Side-chain changes in a minibinder against acylphosphatase

The binder covers a patch of acylphosphatase made of one helix face and the loops around it. The helix offers valines and a leucine among polar and charged side chains, while the loops add a phenylalanine, a pair of prolines, an aspartate and several backbone groups available for hydrogen bonding.

Target sequence: MPRLHLRIRGHVQGVFFRVSAVEQALDLRLTGWVRNRNDGSIEIVAEGPEDSLAALRAWCEHGPPGADVQGIEESEDAPTGKFEDFTVRSNV

Starting binder, 86 residues: NNYFKGVEKKKSKEELRKEVKKFFKDFPSLSEEEQELSIYRILLILYYNGELSEALIEARKFAVKDQNKEALKIVKKVEKIVKALK

A model of the two together, with the target as the first chain:
Amino acid sequence: MPRLHLRIRGHVQGVFFRVSAVEQALDLRLTGWVRNRNDGSIEIVAEGPEDSLAALRAWCEHGPPGADVQGIEESEDAPTGKFEDFTVRSNV
Amino acid sequence: NNYFKGVEKKKSKEELRKEVKKFFKDFPSLSEEEQELSIYRILLILYYNGELSEALIEARKFAVKDQNKEALKIVKKVEKIVKALK
Repeated sequence: MPRLHLRIRGHVQGVFFRVSAVEQALDLRLTGWVRNRNDGSIEIVAEGPEDSLAALRAWCEHGPPGADVQGIEESEDAPTGKFEDFTVRSNV
Repeated sequence: NNYFKGVEKKKSKEELRKEVKKFFKDFPSLSEEEQELSIYRILLILYYNGELSEALIEARKFAVKDQNKEALKIVKKVEKIVKALK
């Protein structure tokens, strides 16, 4: 199953980015998680169809109202587990 | 896409008031997972319409004035999520 792993930087915390990401992912029928990182970035791991992952990635270029996305880093990870939902994870 | 359909749509104050009323009416019958998503939905509707702060103040005021402990519990859950996830 395809997987997307993103680090999103900019003015992306304090604007409901995590809640908005849950909304987008569930609408796209993606599973995975989103969290804040202590460096000010947002981290997303998502699994699902390639078209849905591409749509989530595209939305992340702008994020919710109030966000100022200044960069997205994609990484390739080995699959690590099965996700049954899309949730907010604890900050790190 | 059904649960969050239309959250980005601009709404009149009357439409927002109806959304908030429906949220409080439906909330007690939802599972914990559905309650959390219900909170996310109403937060995004209010936030995208620029009304979140005012709506929270009004909802707390009405719950206290009416001595509505159930509504006040709901307001407190919403406030906790706003603090944690804004």

All structures and all effects on binding described here were computed, not measured.

In the starting model, binder helix 2 lay across the patch, with L37, Y40 and L44 against the target helix and Y47 and Y48 reaching the target loops. Binder L52 and V82 met target F16, the binder's C-terminus hydrogen bonded to target G14 and R18, and its N-terminal loop rested on target E23. Each variant was made from the best design so far and compared with it. Mutations always refer to binder residues.

1. F4H put a smaller, more polar ring in the N-terminal loop, where the phenylalanine had rested on target E23. As a result, some predicted affinity was lost. H4 lay against target W59 instead. Binder E8 moved away from the like charge of target E23, but binder V82 also left target F16, and the L85 backbone lost its hydrogen bond to target R18. The phenylalanine may have helped hold the loop in place.

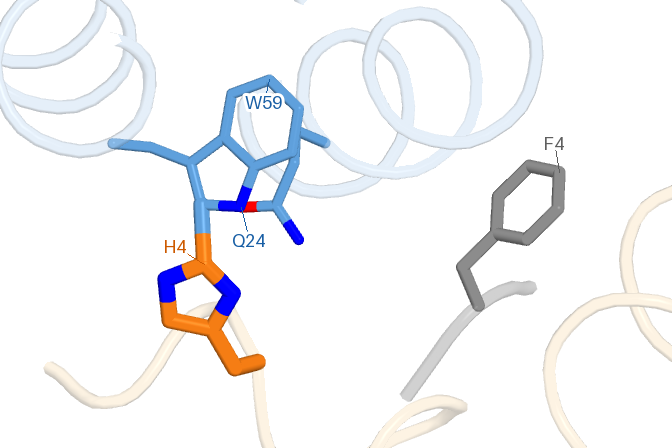
F4H near target Q24 and W59, with the old binder laid onto the new pose, the old side chain in gray, the new one in orange and target residues in blue. The close-ups each come from a single predicted structure, whose polar contacts are dashed; only those that persist from model to model count as bonds in the text.

2. N1H changed the first residue, an asparagine that only grazed target D27. Carrying it, the modelled complex appeared far less stable than the starting design. The binder could no longer be placed on the target with confidence, an effect that so slight an original contact did not explain.

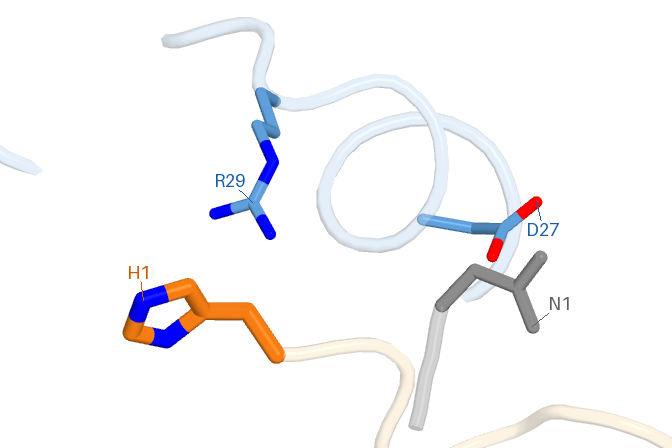
N1H beside target D27 and R29, with the variant laid onto the earlier design's pose.

3. E8D, Y47L and L85E came together. E8 had sat near the like charge of target E23, and Y47 had covered target V15 and F16 while hydrogen bonding to the backbone of target P65. L85 had touched target R18, V19 and V88. The combination weakened predicted binding. E85 formed a salt bridge with target R18 and hydrogen bonds to the target backbone at G14 and F16, but D8 made no steady contact and L47 kept only F16. Binder K86 also lost target G14, and binder Y48 lost its bond to target S20. The new salt bridge may not have made up for the missing tyrosine, though no mutation was tested alone.

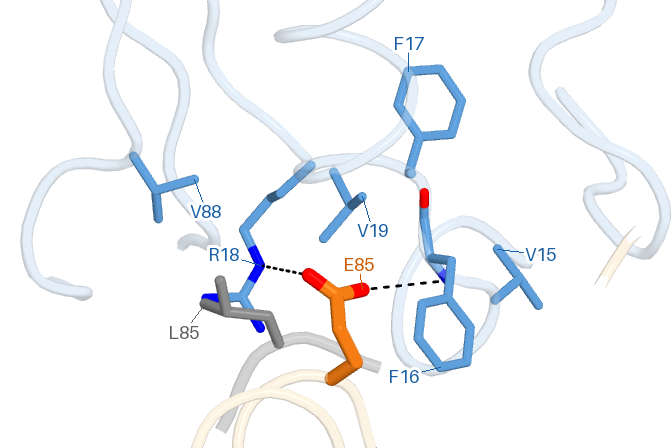
L85E among target V15, F16, F17, R18, V19 and V88.

4. F4V shrank the side chain resting on target E23, and Y48W enlarged one that hydrogen bonded to target S20 and leaned on target P65. In the prediction, the pair seemed to hurt binding badly, and no reliable pose emerged. Valine has less reach than phenylalanine, and tryptophan adds bulk while removing the tyrosine hydroxyl, so either could have been responsible.

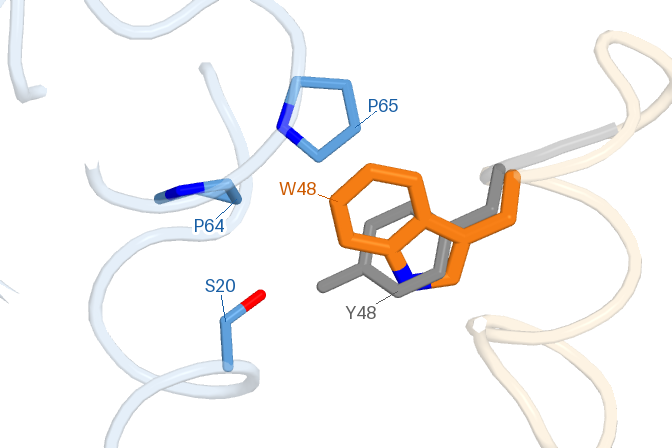
Y48W near target S20, P64 and P65, with the variant laid onto the earlier design's pose.

5. K11R and E33K altered residues with no steady target contact in the starting design. They came with K86Q, at a terminal lysine that lay against target G14 and F16 and bonded through its backbone to target G14 and R18. In this model, the three left the binder much worse at binding the target. Its placement was too uncertain to read contacts from. K86Q was a natural suspect, as the only change to an interface residue, but it was not isolated.

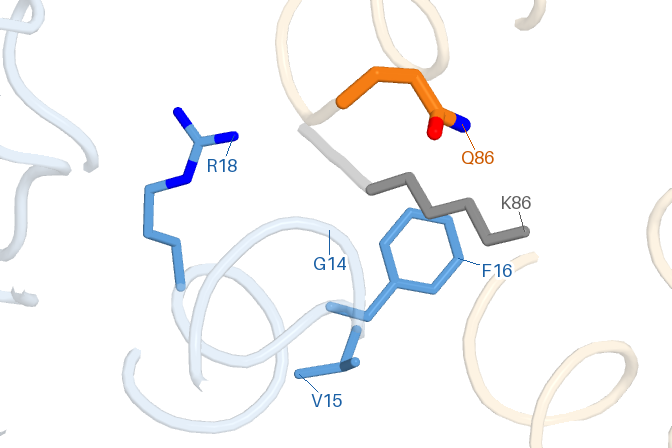
K86Q with target G14, V15, F16 and R18.

6. Y48W, L85F and K86I changed three interface residues. Y48 had met target S20 and P65, L85 target R18, V19 and V88, and K86 target G14, F16 and R18. With these mutations, a great deal of predicted affinity was lost. The model found no convincing way to seat the binder. Larger rings may have crowded the interface, or a beta-branched last residue may have disturbed the terminal backbone bonds.

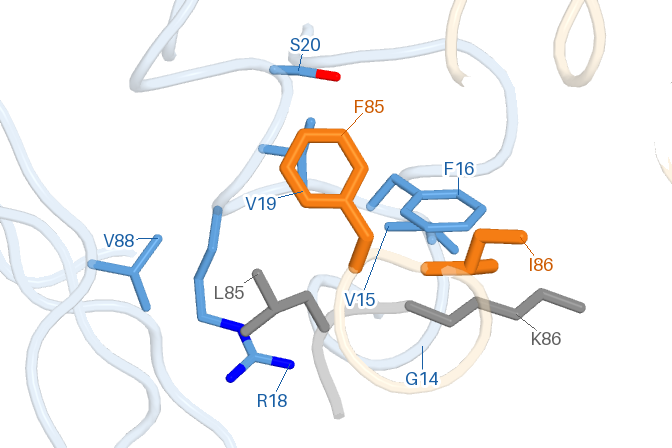
K86I and L85F near target G14, F16, R18, V19 and V88, with the variant laid onto the earlier design's pose.

7. N1K and K86Y altered both ends of the chain, where N1 had brushed target D27 and K86 had lain on target G14 and F16. The computed complex appeared far less stable than the best design so far and had no well-defined arrangement. This was another variant without the positive side chain at position 86, but N1H had shown that a change at position 1 alone could be as costly.

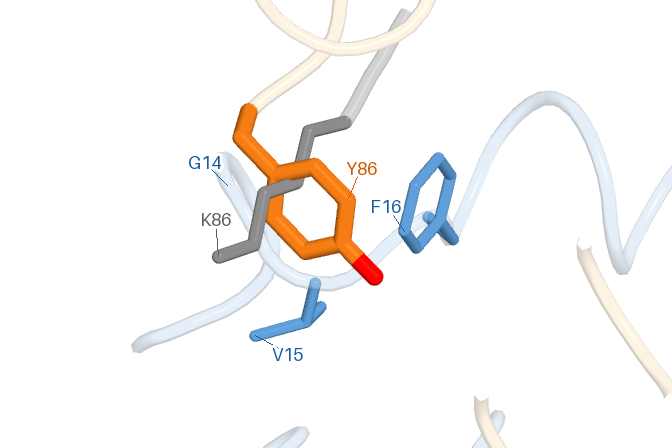
K86Y beside target G14, V15 and F16, with the variant laid onto the earlier design's pose.

8. N1Y, on its own, put a large aromatic ring where asparagine had lightly touched target D27. It sharply weakened predicted binding, leaving no trustworthy pose. Taken with N1H and the variant containing N1K, this suggested that larger side chains suited the first position poorly, although the contacts did not show why.

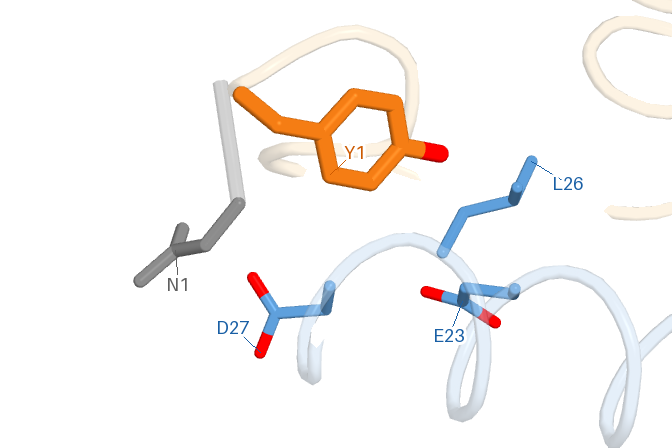
N1Y with target E23, L26 and D27.

9. N1S, E8N and I57A were combined. N1 had grazed target D27, E8 had been close to target E23, and I57 in helix 3 had made no steady target contact. The set seemed to help predicted binding and became the best design so far. S1 skimmed target L26, D27 and R29, while N8 and A57 had no lasting contact. Binder Y47 gained a hydrogen bond to the backbone of target V15 and packing against target P65, and binder L37 slipped off target L26. Relief of the repulsion between two glutamates was a plausible reason, but the credit could not be divided, and all three mutations were carried forward.

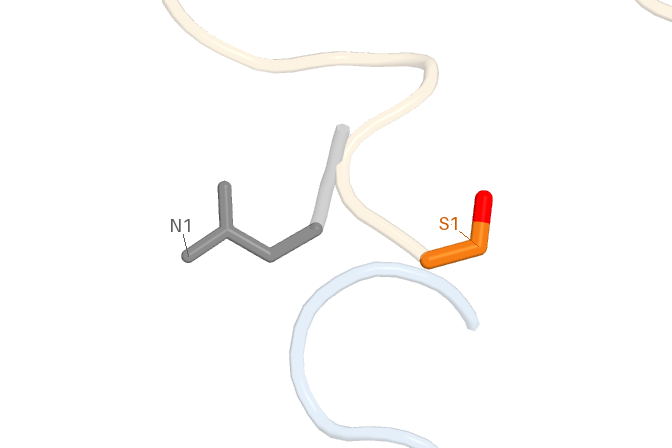
N1S, with the old binder laid onto the new pose and no target residue close enough to be drawn.

10. E33K reversed a charge in helix 2, where the glutamate now sat close to target D85. In this model, it left the binder better at binding the target, and it was kept. K33 formed a salt bridge with D85, although binder Y47 lost its bond to target V15. Turning a repulsion into an attraction probably accounted for the gain. The same mutation had been part of variant 5, so that loss more likely came from its companions or from the different background.

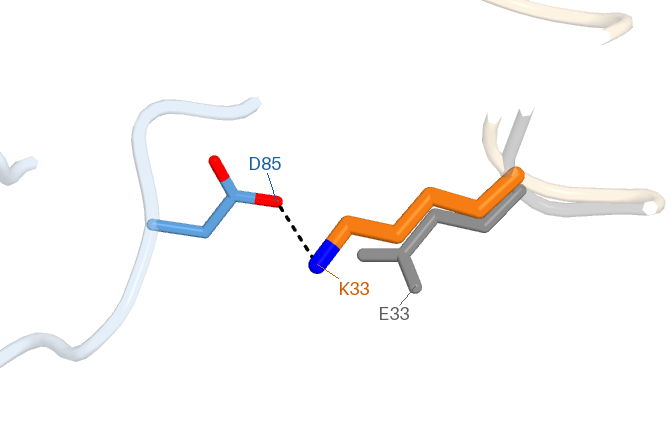
E33K and target D85.

11. L44A trimmed a helix 2 leucine that lay across target V19, S20 and E23. As a result, much of the predicted affinity was lost, and the binder had no dependable position on the target. Alanine cannot fill the space of a leucine, so the mutation probably left a cavity in the middle of the interface.

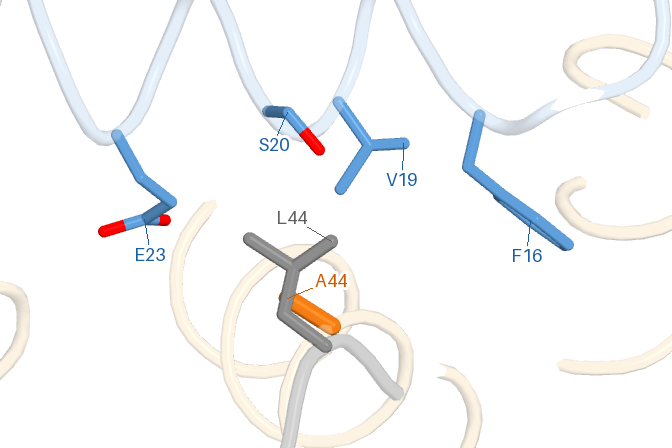
L44A facing target F16, V19, S20 and E23.

12. V82L lengthened a helix 4 side chain that touched target F16. Carrying it, the modelled complex appeared much less stable than the best design so far. L82 still met F16, binder L44 now reached it too, and the binder's L85 backbone bonded to target R18. However, binder Y47 lost its bond to target P65, L85 left target V88, and K86 came off target F16. The longer side chain seemed to have shifted the packing around F16 at its neighbours' expense.

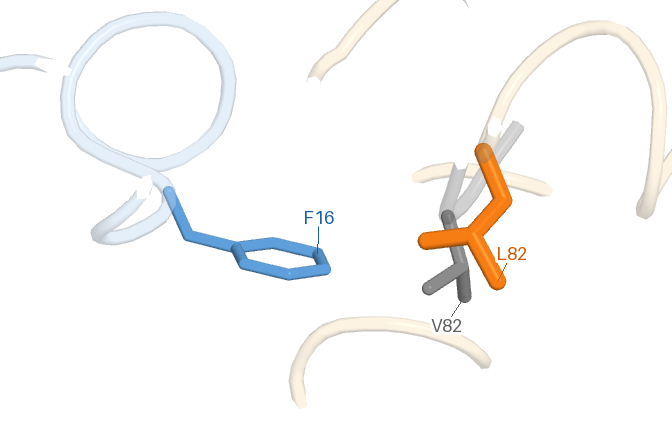
V82L against target F16.

13. F4H, K33R and L43Q replaced residues that had, respectively, rested on target E23, paired with target D85 and packed against target F16. Together they greatly weakened predicted binding. R33 kept the salt bridge and added contact with target L26, but H4 had no steady partner, Q43 hardly reached F16, and binder Y47 left target V15. Making two hydrophobic residues more polar was the likelier cause, particularly as F4H had already been unfavorable alone.

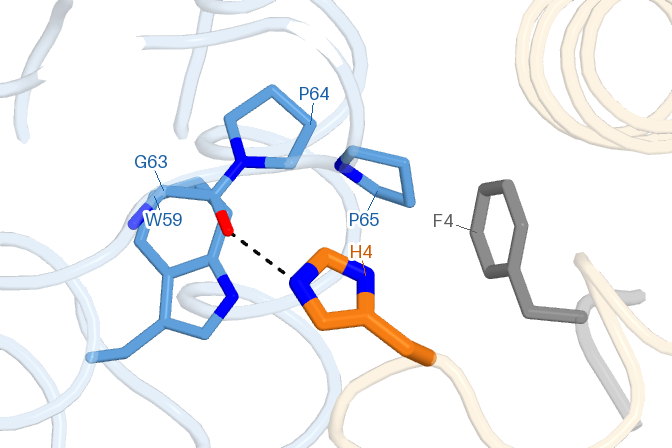
F4H near target W59, G63, P64 and P65, with the old binder laid onto the new pose.

14. K33Y exchanged the lysine paired with target D85 for an uncharged aromatic residue. It seemed to hurt predicted binding. Y33 made only glancing contact with target L26, D85 and F86, apparently a poor substitute for the salt bridge. Lysine had now ranked above both glutamate and tyrosine, consistent with a preference for positive charge here.

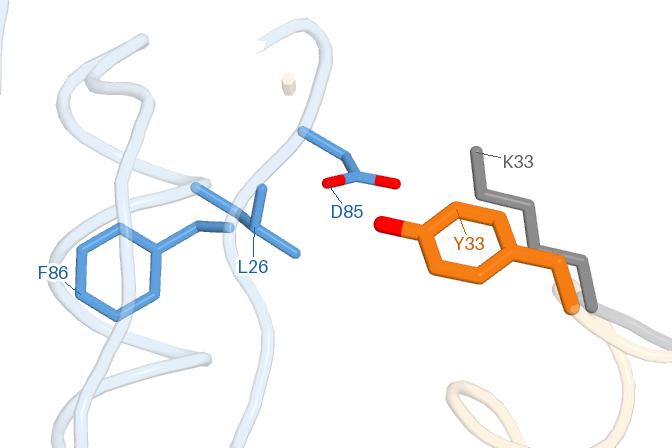
K33Y with target L26, D85 and F86.

15. L52I changed the branching of a helix 3 residue touching target F16, and A84E added an acid at a position whose backbone bonded to target R18. In this model, the pair left the binder better at binding the target, and both were carried forward. Each position kept its contact, while binder Y47 regained its bond to the backbone of target V15 and binder Y48 lost its bond to target S20. Isoleucine may have fitted F16 better, or the glutamate may have been attracted to R18, but no salt bridge appeared and the contacts did not settle the question.

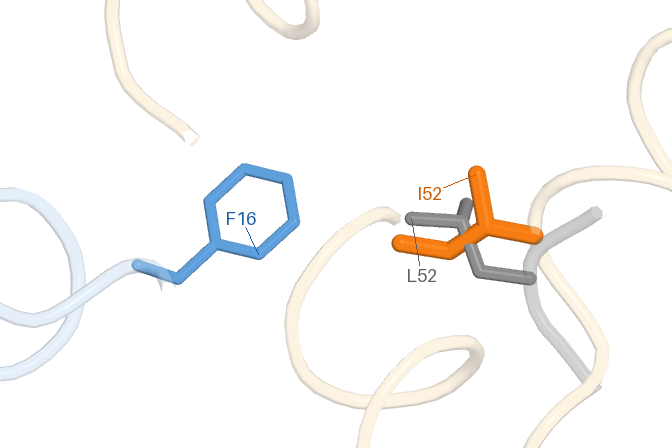
L52I against target F16.

16. E84D and K86R preserved the charges of two residues whose backbones bonded to target R18, with K86 also lying on target G14 and F16. Predicted affinity was neither clearly gained nor lost, so the best design so far stayed as it was. Both bonds to R18 remained, and R86 kept the backbone bond to G14 and the contact with F16, though it no longer packed against G14. Bonds made through the backbone probably tolerated these conservative swaps.

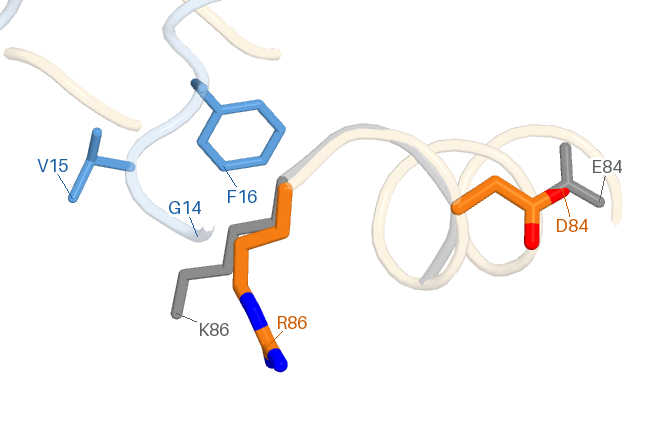
K86R and E84D near target G14, V15 and F16.

The best design overall was variant 15, which carried N1S, E8N, E33K, L52I, I57A and A84E. It ranked far above the start in predicted binding, and its interface was modelled with confidence.

Final sequence: SNYFKGVNKKKSKEELRKEVKKFFKDFPSLSEKEQELSIYRILLILYYNGEISEALAEARKFAVKDQNKEALKIVKKVEKIVKELK

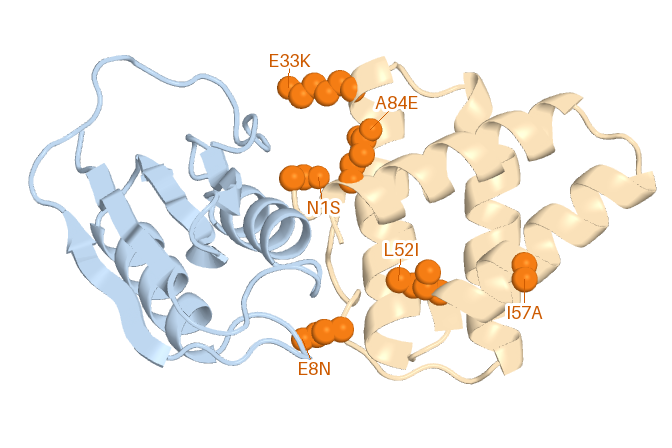
The whole final complex, with the target in pale blue, the binder in pale orange and the side chains that differ from the start as orange spheres.

For this target, the predictions favored a hydrophobic strip along the target helix, with binder L37 on target L26, Y40 on target V19 and V22, and L44 across target V19, S20 and E23. Of these, only L44 was varied, and alanine was a very poor replacement. They also favored a close fit around target F16, built from binder Y47, I52, V82 and K86, with valine preferred to leucine at position 82. Tyrosine at 47 supplied both a ring for packing and hydrogen bonds to the target backbone at V15 and P65.

At the edges, the predictions favored a positive side chain at binder position 33 opposite target D85, and a C-terminus whose backbone could bond to target G14 and R18, ending in lysine or arginine. The best design also had a small residue at position 1, phenylalanine at 4 and a neutral residue at 8, near target E23. The clearest things to avoid were rings at position 1, histidine at 4, an acid or tyrosine at 33, less bulk at 44 and more bulk at 82. Glutamine at 43, leucine at 47, tryptophan at 48 and uncharged residues at 86 also appeared only in variants with weaker predicted binding, but always alongside other mutations, so the case against them was less certain.